Interviewer: The target is an archaeal HTH arsR-type domain-containing protein: MELEQLFTDQKWNILFHLSTGEFSPLQLAHKTNTTISNISQQLRLLEAAGLVKKKKISNRDKGKPRALFTLTDDYAYLISITKNFASKRLLALTDYHKAILKIWSLADAKKHPVVAQAYATLLPSLAEFDCIYIAENSKGLEMKLVFNGSKAAPQLLKDLQKEKLFTENGLLFEAIDRQSFSELKRKDASEYLVLHDPEGMIQTGNRAFKNVRNEMNGEVESK

The starting minibinder is: MTEFAQYLEKLKQVKEKKENGEISEEDASDMQQALDFLAAFAAPEATPEERKEFTRTYLEIMK

Co-folded model of the target and the binder:
């Protein structure tokens, strides 16, 4: 099956709902407003493509175990087509890849490689931070580093602040200890671009991204 | 050659072609953004020096 065939409206709708949880074919039929027979057929195709998998549930309420479906992994289907360059790739997403997609959402394209480079520099030390996020203020973009008391964080911050590739291209850095972060009142997490938050200290960022896929009924948003 | 190194080499070719007038500013902008997007996903396999070189080259194309 060609990858392009995996992203028909119906298959997309199934994948969208599975991104929010695990569901039976019956539940998916209700959520997608179609028949169980159609959903079962589509799930077989998605399962054969390796995008979804069956999870057996031991259910003592009734003799037959119910099957729930879930995504096999988090994916991105990357299609780049320009003059003299074309590429497509299905990529299983790591947490790093998810942060890159968020960085790509920044409106200023000049910031994309700068912020991505700064984040890649932090990768070996991610365990030293409770979360990392981007905020915009009057001075430009600021990468906020919430650390958990690591002795290495102050030196890492100084190294980042010395790198002219970042500071001369409008990326600033601030370290915040965990207690100071906990005392801040977060009025609008949609103003933050959360790159690393394993404990979920900043909860609402996902709803702030423009998600044109919420309009899966075939209507086109003209804005 | 790693995937990141391949994207870096292509980015250098975009810079050279723009400087030589072989491609327009608009085409160079489209190509560098596509390469940046792909290279960013491959960046963990690269050395810090390769990543810095990519970013510098990218910004030089925009000038």
């Amino acid at each position: 099956m060609e990858l392009e065939q995996l992203f028909t409206d119906q298959k997309w709708n199934i994948l969208f709902h599975l991104s929010t949880g695990e569901f039976s074919p019956l539940q998916l039929a209700h959520k997608t407003n179609t028949t169980i027979s159609n959903i079962s057929q589509q799930l077989r195709l998605l399962e054969a493509a390796g995008l979804v998998k069956k999870k057996k549930i031991s259910n003592r309420d009734k003799g037959k175990p119910r099957a729930l479906f879930t995504l096999t992994d988090d994916y991105a289907y990357l299609i780049s087509i320009t003059k003299n360059f074309a590429s497509k790739r299905l990529l299983a997403l790591t947490d790093y890849h998810k942060a890159i997609l968020k960085i790509w959402s920044l409106a200023d394209a000049k910031k994309h490689p700068v912020v991505a480079q700064a984040y890649a520099t932090l990768l070996p030390s991610l365990a030293e931070f409770d979360c990392i996020y981007i905020a915009e203020n009057s001075k430009g973009l600021e990468m906020k580093l919430v650390f958990n008391g690591s002795k290495a964080a102050p030196q890492l911050l100084k190294d980042l602040q010395k790198e002219k590739l970042f500071t001369e291209n409008g990326l600033l850095f601030e370290a915040i200890d965990r207690q100071s972060f906990s005392e801040l009142k977060r009025k609008d997490a949609s103003e933050y671009l959360v790159l690393h938050d394993p404990e979920g200290m900043i909860q609402t960022g996902n709803r702030a991204f423009k998600n044109v896929r919420n309009e899966m009924n075939g209507e086109v948003e003209s804005k | 050659m790693t995937e990141f190194a391949q994207y870096l080499e292509k980015l250098k070719q975009v810079k050279e072609k723009k400087e030589n007038g072989e491609i327009s500013e608009e085409d160079a902008s489209d190509m560098q953004q596509a390469l940046d997007f792909l290279a960013a996903f491959a960046a963990p396999e690269a050395t810090p020096e390769e990543r810095k070189e990519f970013t510098r080259t990218y910004l030089e194309i925009m000038k």

Designer: All structures and binding effects here are computed, not measured.

Interviewer: What do the binder mutations E3W and A34W do?

Designer: E3, in helix 1, forms a salt bridge with target R89, and A34, in helix 2, rests against target F85. Predicted affinity decreases, and the mutant has no reliable modelled placement. Lost charge pairing or crowding could be responsible.

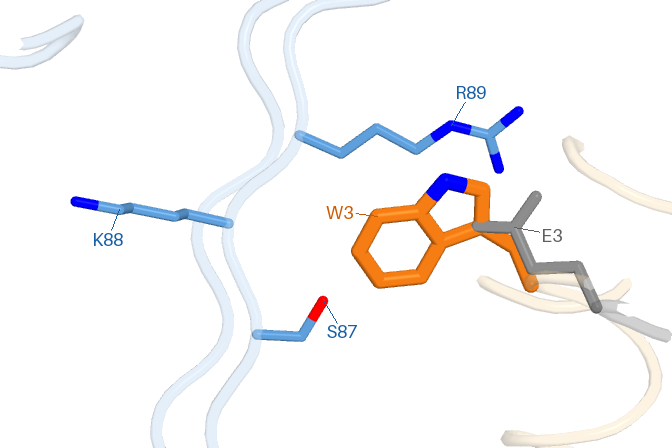
E3W beside target S87, K88 and R89, with the old side chain gray, the new one orange and target residues blue. The close-ups each come from a single predicted structure, whose polar contacts are dashed; the discussion ignores those that don't recur across predictions.

Interviewer: How about M31K with R56Q?

Designer: M31, in helix 2, grazes target T82, K83 and N84, while R56, in helix 3, brushes target L165. Computed binding goes down, leaving the complex's geometry uncertain. Target K83 may repel the new lysine.

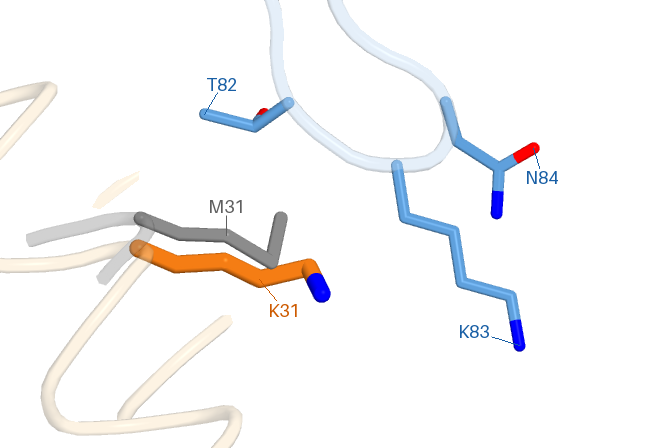
M31K with target T82, K83 and N84.

Interviewer: And R51K alone?

Designer: R51, in helix 3, lies against target A120. The mutant underperforms in silico and cannot be placed with confidence. Since lysine keeps the charge, arginine's reach or flat guanidinium group probably matters.

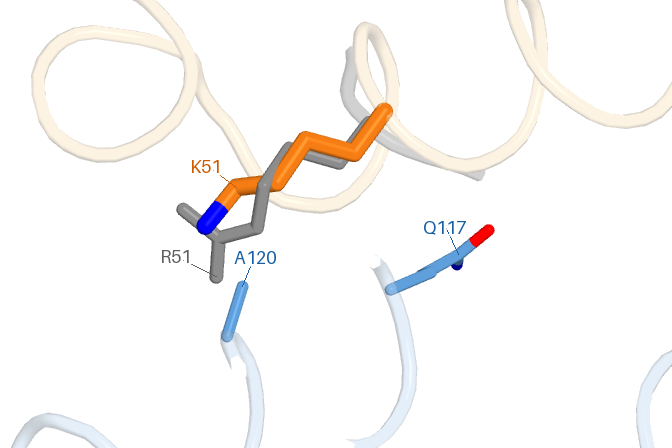
R51K near target Q117 and A120.

Interviewer: What happens with M31E and R51V?

Designer: M31 skims the target's K83 loop, and R51 meets target A120. Predicted binding is weaker, with no dependable arrangement to inspect. Valine lacks arginine's reach, though either mutation could be the cause.

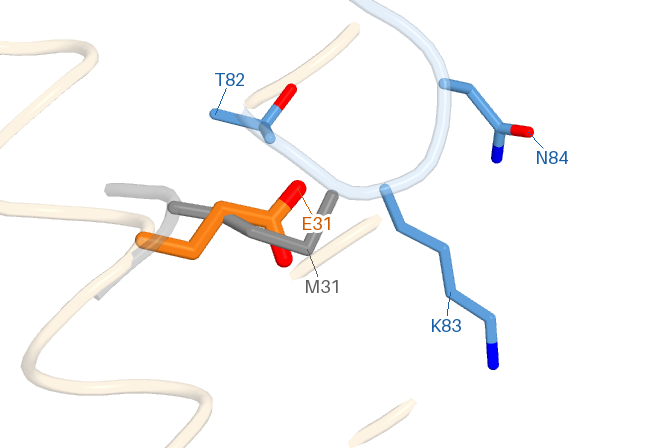
M31E beside target T82, K83 and N84.

Interviewer: What about A34M with A43E?

Designer: Both are in helix 2, where A34 contacts target F85 and A43 just reaches target Y96. Predicted affinity decreases, and the binding mode is unresolved. As with A34W, space may be tight, but neither mutant isolates position 34.

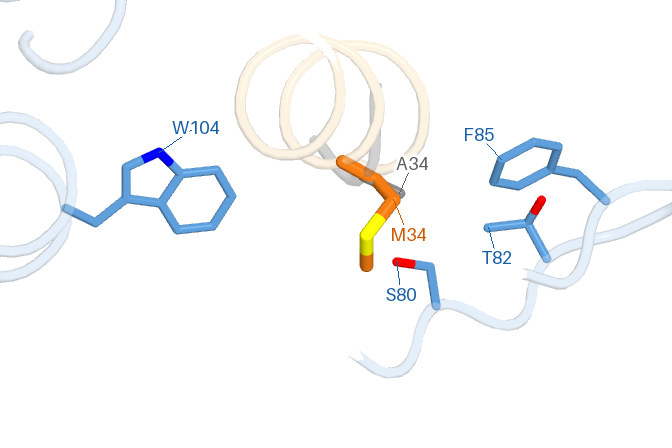
A34M among target S80, T82, F85 and W104.

Interviewer: How do F37M and L38W fare together?

Designer: In helix 2, F37 contacts target L78, L101 and W104, and L38 contacts target L78 and F85. Predicted affinity increases, making this the baseline. M37 keeps only W104, but W38 spreads across target L78, S80, F85, S87, K88 and R89, hydrogen-bonding to S80. Binder M31 also settles against target K83. Tryptophan's broad ring and NH plausibly suit these strands, although M37 may contribute.

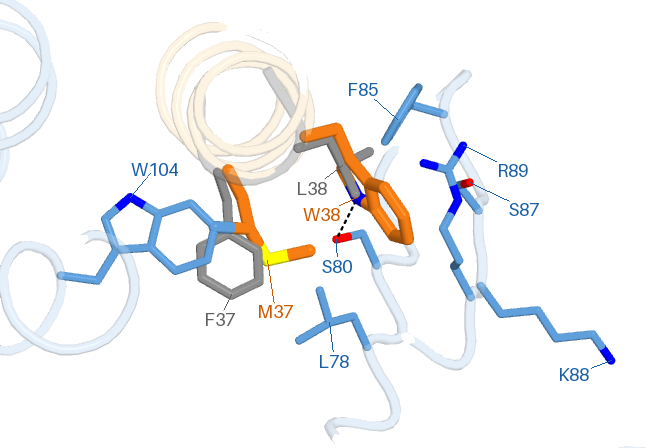
L38W and F37M with target L78, S80, F85, S87, K88, R89 and W104.

Interviewer: What does Q33W do?

Designer: Q33, in helix 2, has only a glancing contact with target A109. Computed binding goes down. The tryptophan does reach target W104, so the contacts don't explain the loss.

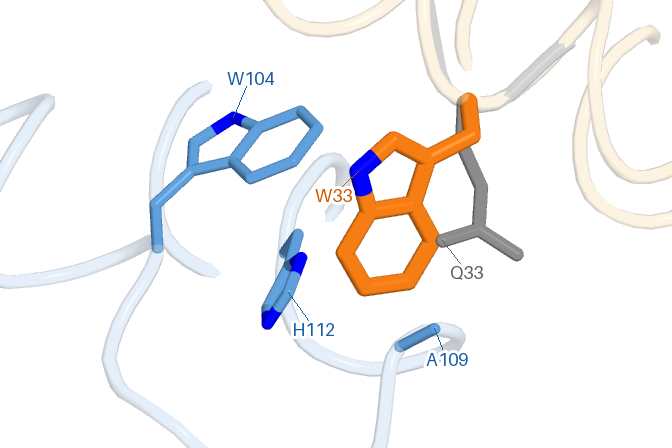
Q33W near target W104, A109 and H112.

Interviewer: And L35I?

Designer: L35, also in helix 2, leans on target F85. Predicted binding is about the same. Isoleucine keeps that contact, suggesting either hydrophobic shape serves, and the baseline retains leucine.

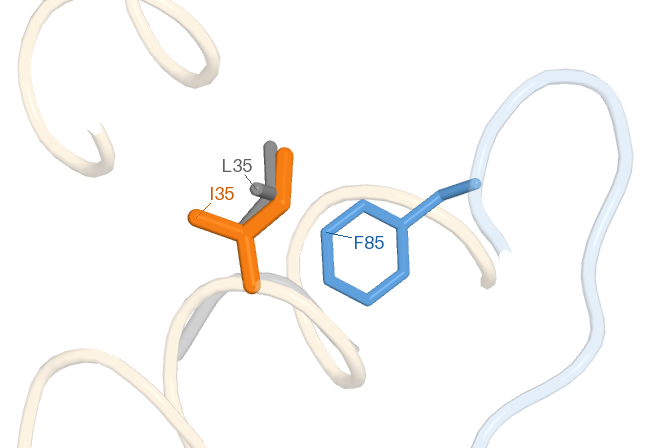
L35I beside target F85.

Interviewer: What comes of D36N with W38L?

Designer: D36, in helix 2, sits against target P113, while W38 covers the target's strands. This mutant underperforms the baseline in silico. N36 only brushes target H112 and P113, and L38 keeps just target F85. Binder M31 loses target K83, although binder F41 gains a backbone hydrogen bond to target H97. Losing tryptophan's coverage is a likely cause, but D36N may share the blame.

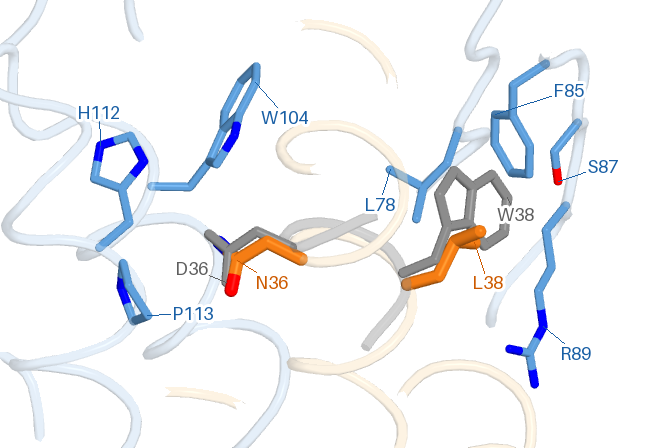
W38L and D36N with target L78, F85, S87, R89, W104, H112 and P113.

Interviewer: How about M37S with R51N?

Designer: M37 touches target W104, and R51 touches target A120. Predicted affinity decreases sharply. S37 still meets W104, but N51 merely grazes target Q117, and binder M31 and D36 lose their packing against target K83 and P113, respectively. The shorter, polar side chains may loosen the fit of both helices.

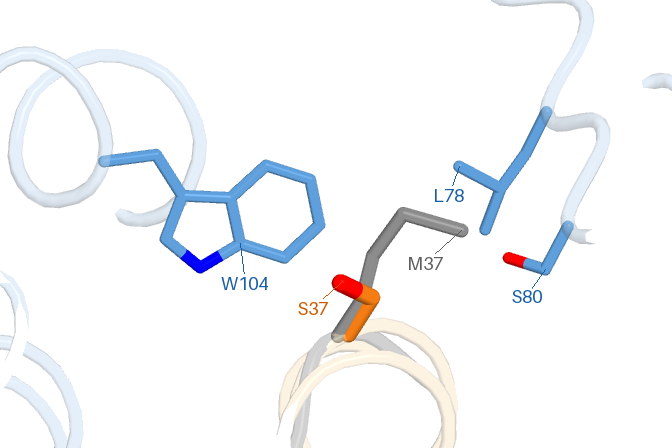
M37S near target L78, S80 and W104.

Interviewer: What is the effect of Y58H?

Designer: Y58, in helix 3, rests on target P113. Predicted binding is weaker, even though histidine keeps that contact and binder M31 gains target N84. A more polar ring may be a poorer partner for proline's nonpolar surface.

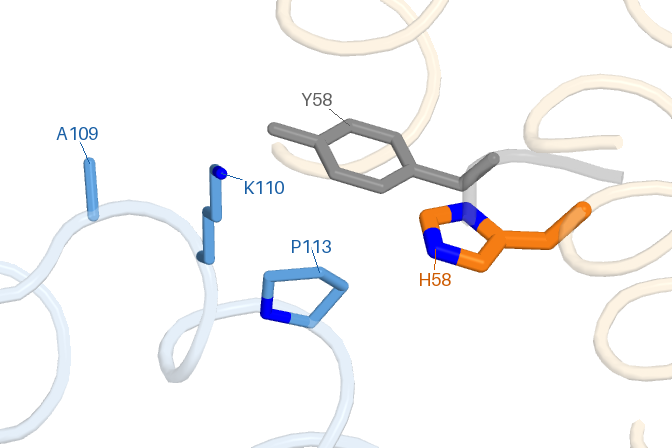
Y58H with target A109, K110 and P113.

Interviewer: And K52N?

Designer: K52, in helix 3, makes a salt bridge with target E163 and contacts target L165. Computed binding holds roughly steady, and lysine stays. Asparagine hydrogen-bonds to target Q117 instead, perhaps offsetting the lost contacts.

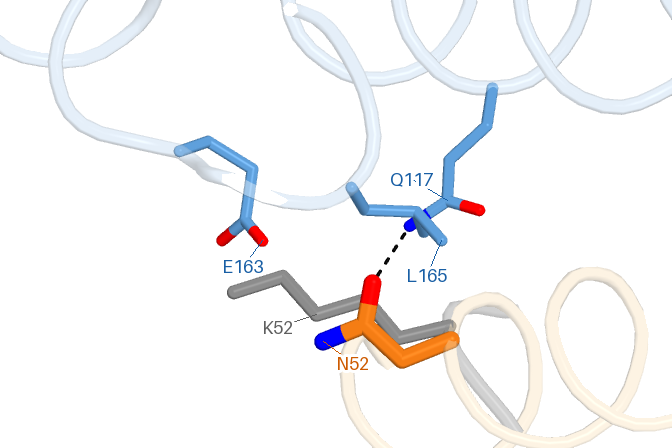
K52N among target Q117, E163 and L165.

Interviewer: What if M37G accompanies K52S?

Designer: M37 contacts target W104, and K52 engages target E163 and L165. Computed binding goes down. S52 hydrogen-bonds to target Q117, while G37 hardly reaches W104. Because asparagine makes the same trade at 52 without evident cost, glycine is the likelier cause, as it removes packing and tends to destabilize helices.

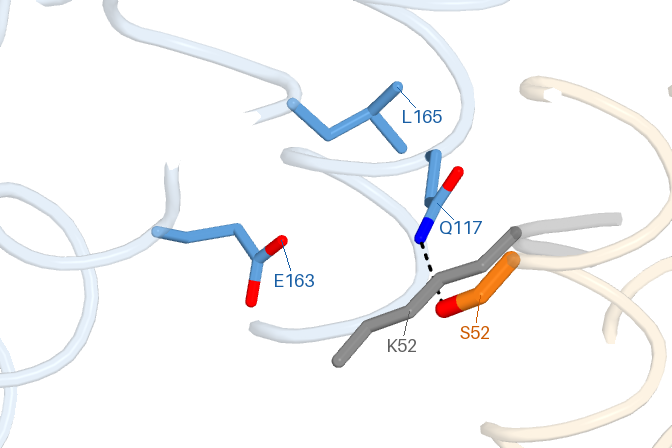
K52S beside target Q117, E163 and L165.

Interviewer: How does Y58I compare?

Designer: It replaces the tyrosine lying on target P113. Predicted affinity is essentially unchanged, so the baseline stands. I58 keeps P113, while binder M31 shifts from target K83 to N84 and binder T55 from target V114 to Q117. Taken with Y58H, this suggests nonpolar surface matters more than an aromatic ring.

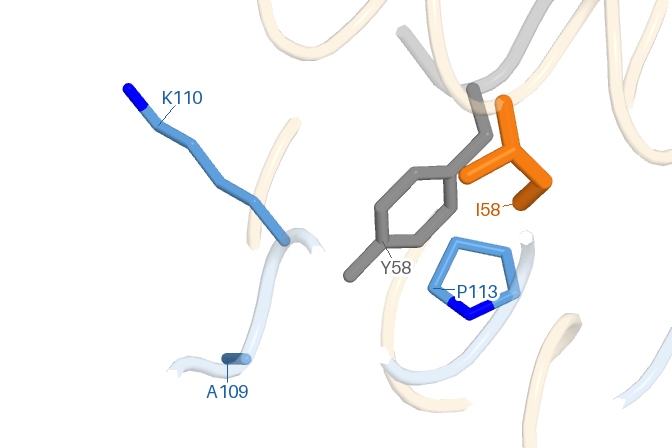
Y58I near target A109, K110 and P113.

Interviewer: What about M31Q with A43G?

Designer: M31 lies against target K83, and A43 skims target Y96. The mutant outperforms the baseline in silico and replaces it. Q31 keeps the packing and hydrogen-bonds to K83's backbone, while G43 still only skims Y96. A neutral amide may suit this loop, though neither mutation is tested alone.

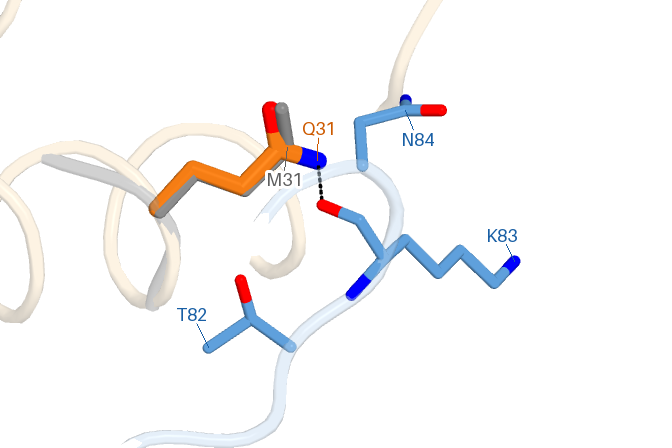
M31Q with target T82, K83 and N84.

Interviewer: And A40I with P44A?

Designer: In helix 2, A40 contacts target I100 and makes a backbone hydrogen bond to target Y96, while P44 nestles against target Y96 and L123. Predicted binding is far weaker, and no trustworthy complex emerges. Isoleucine may overfill a close contact, alanine may lose proline's fit, or both.

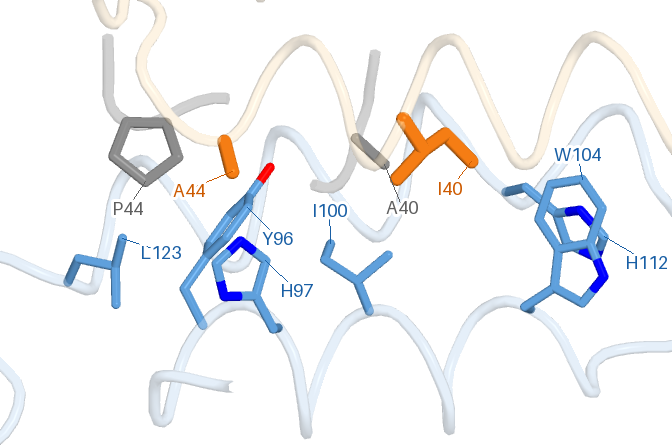
A40I and P44A among target Y96, H97, I100, W104, H112 and L123.

Interviewer: What does L59Y do?

Designer: L59, in helix 3, touches target K110 and V114. Computed binding goes up, and the mutation is kept. Tyrosine hydrogen-bonds to the backbone of both residues and contacts target P113, V114 and N169. Its ring probably preserves nonpolar packing while its hydroxyl adds a polar anchor.

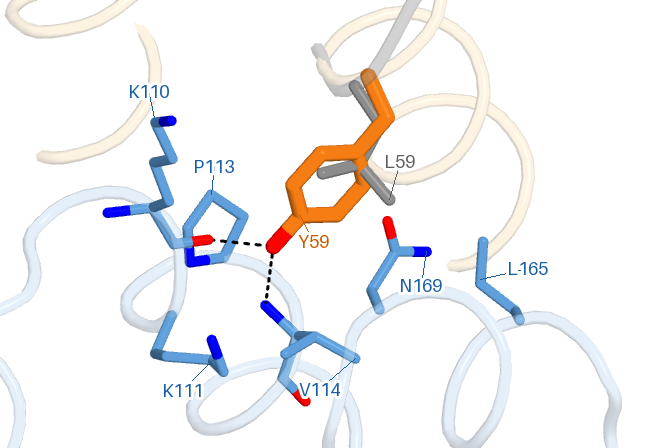
L59Y with target K110, K111, P113, V114, L165 and N169.

Interviewer: Which design is best overall?

Designer: The one carrying M31Q, F37M, L38W, A43G and L59Y, whose predicted binding is far stronger than the starting design's: MTEFAQYLEKLKQVKEKKENGEISEEDASDQQQALDMWAAFAGPEATPEERKEFTRTYYEIMK

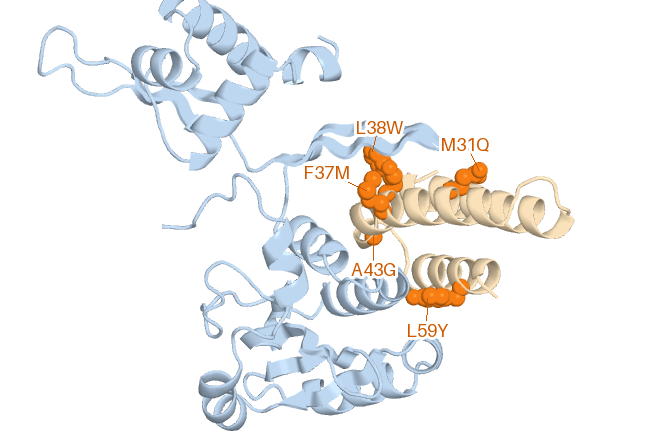
The final complex, with the target pale blue, the binder pale orange and side chains that differ from the start as orange spheres.

Interviewer: So what does this target want from a binder?

Designer: The predictions favor a nonpolar core supported by hydrogen bonds. In the confidently modelled final complex, helix 2 lays W38 across the target's strands and M37 against target W104. Binder F41, never varied, contacts target L78, L91, H97, I100 and L101, with compact A40 and P44 close by in the binder. Glutamine at 31 and tyrosine at 59 both hydrogen-bond to the target's backbone, though only the tyrosine's benefit is isolated. Helix 3 also appears to need arginine at 51 and a largely hydrophobic residue at 58, whereas 52 tolerates asparagine.

The predictions disfavor tryptophan at 33, lysine at 51 and histidine at 58. Paired mutations argue, less certainly, against charge at 31, bulk at 34 or 40, and smaller side chains at 37, 38 or 44.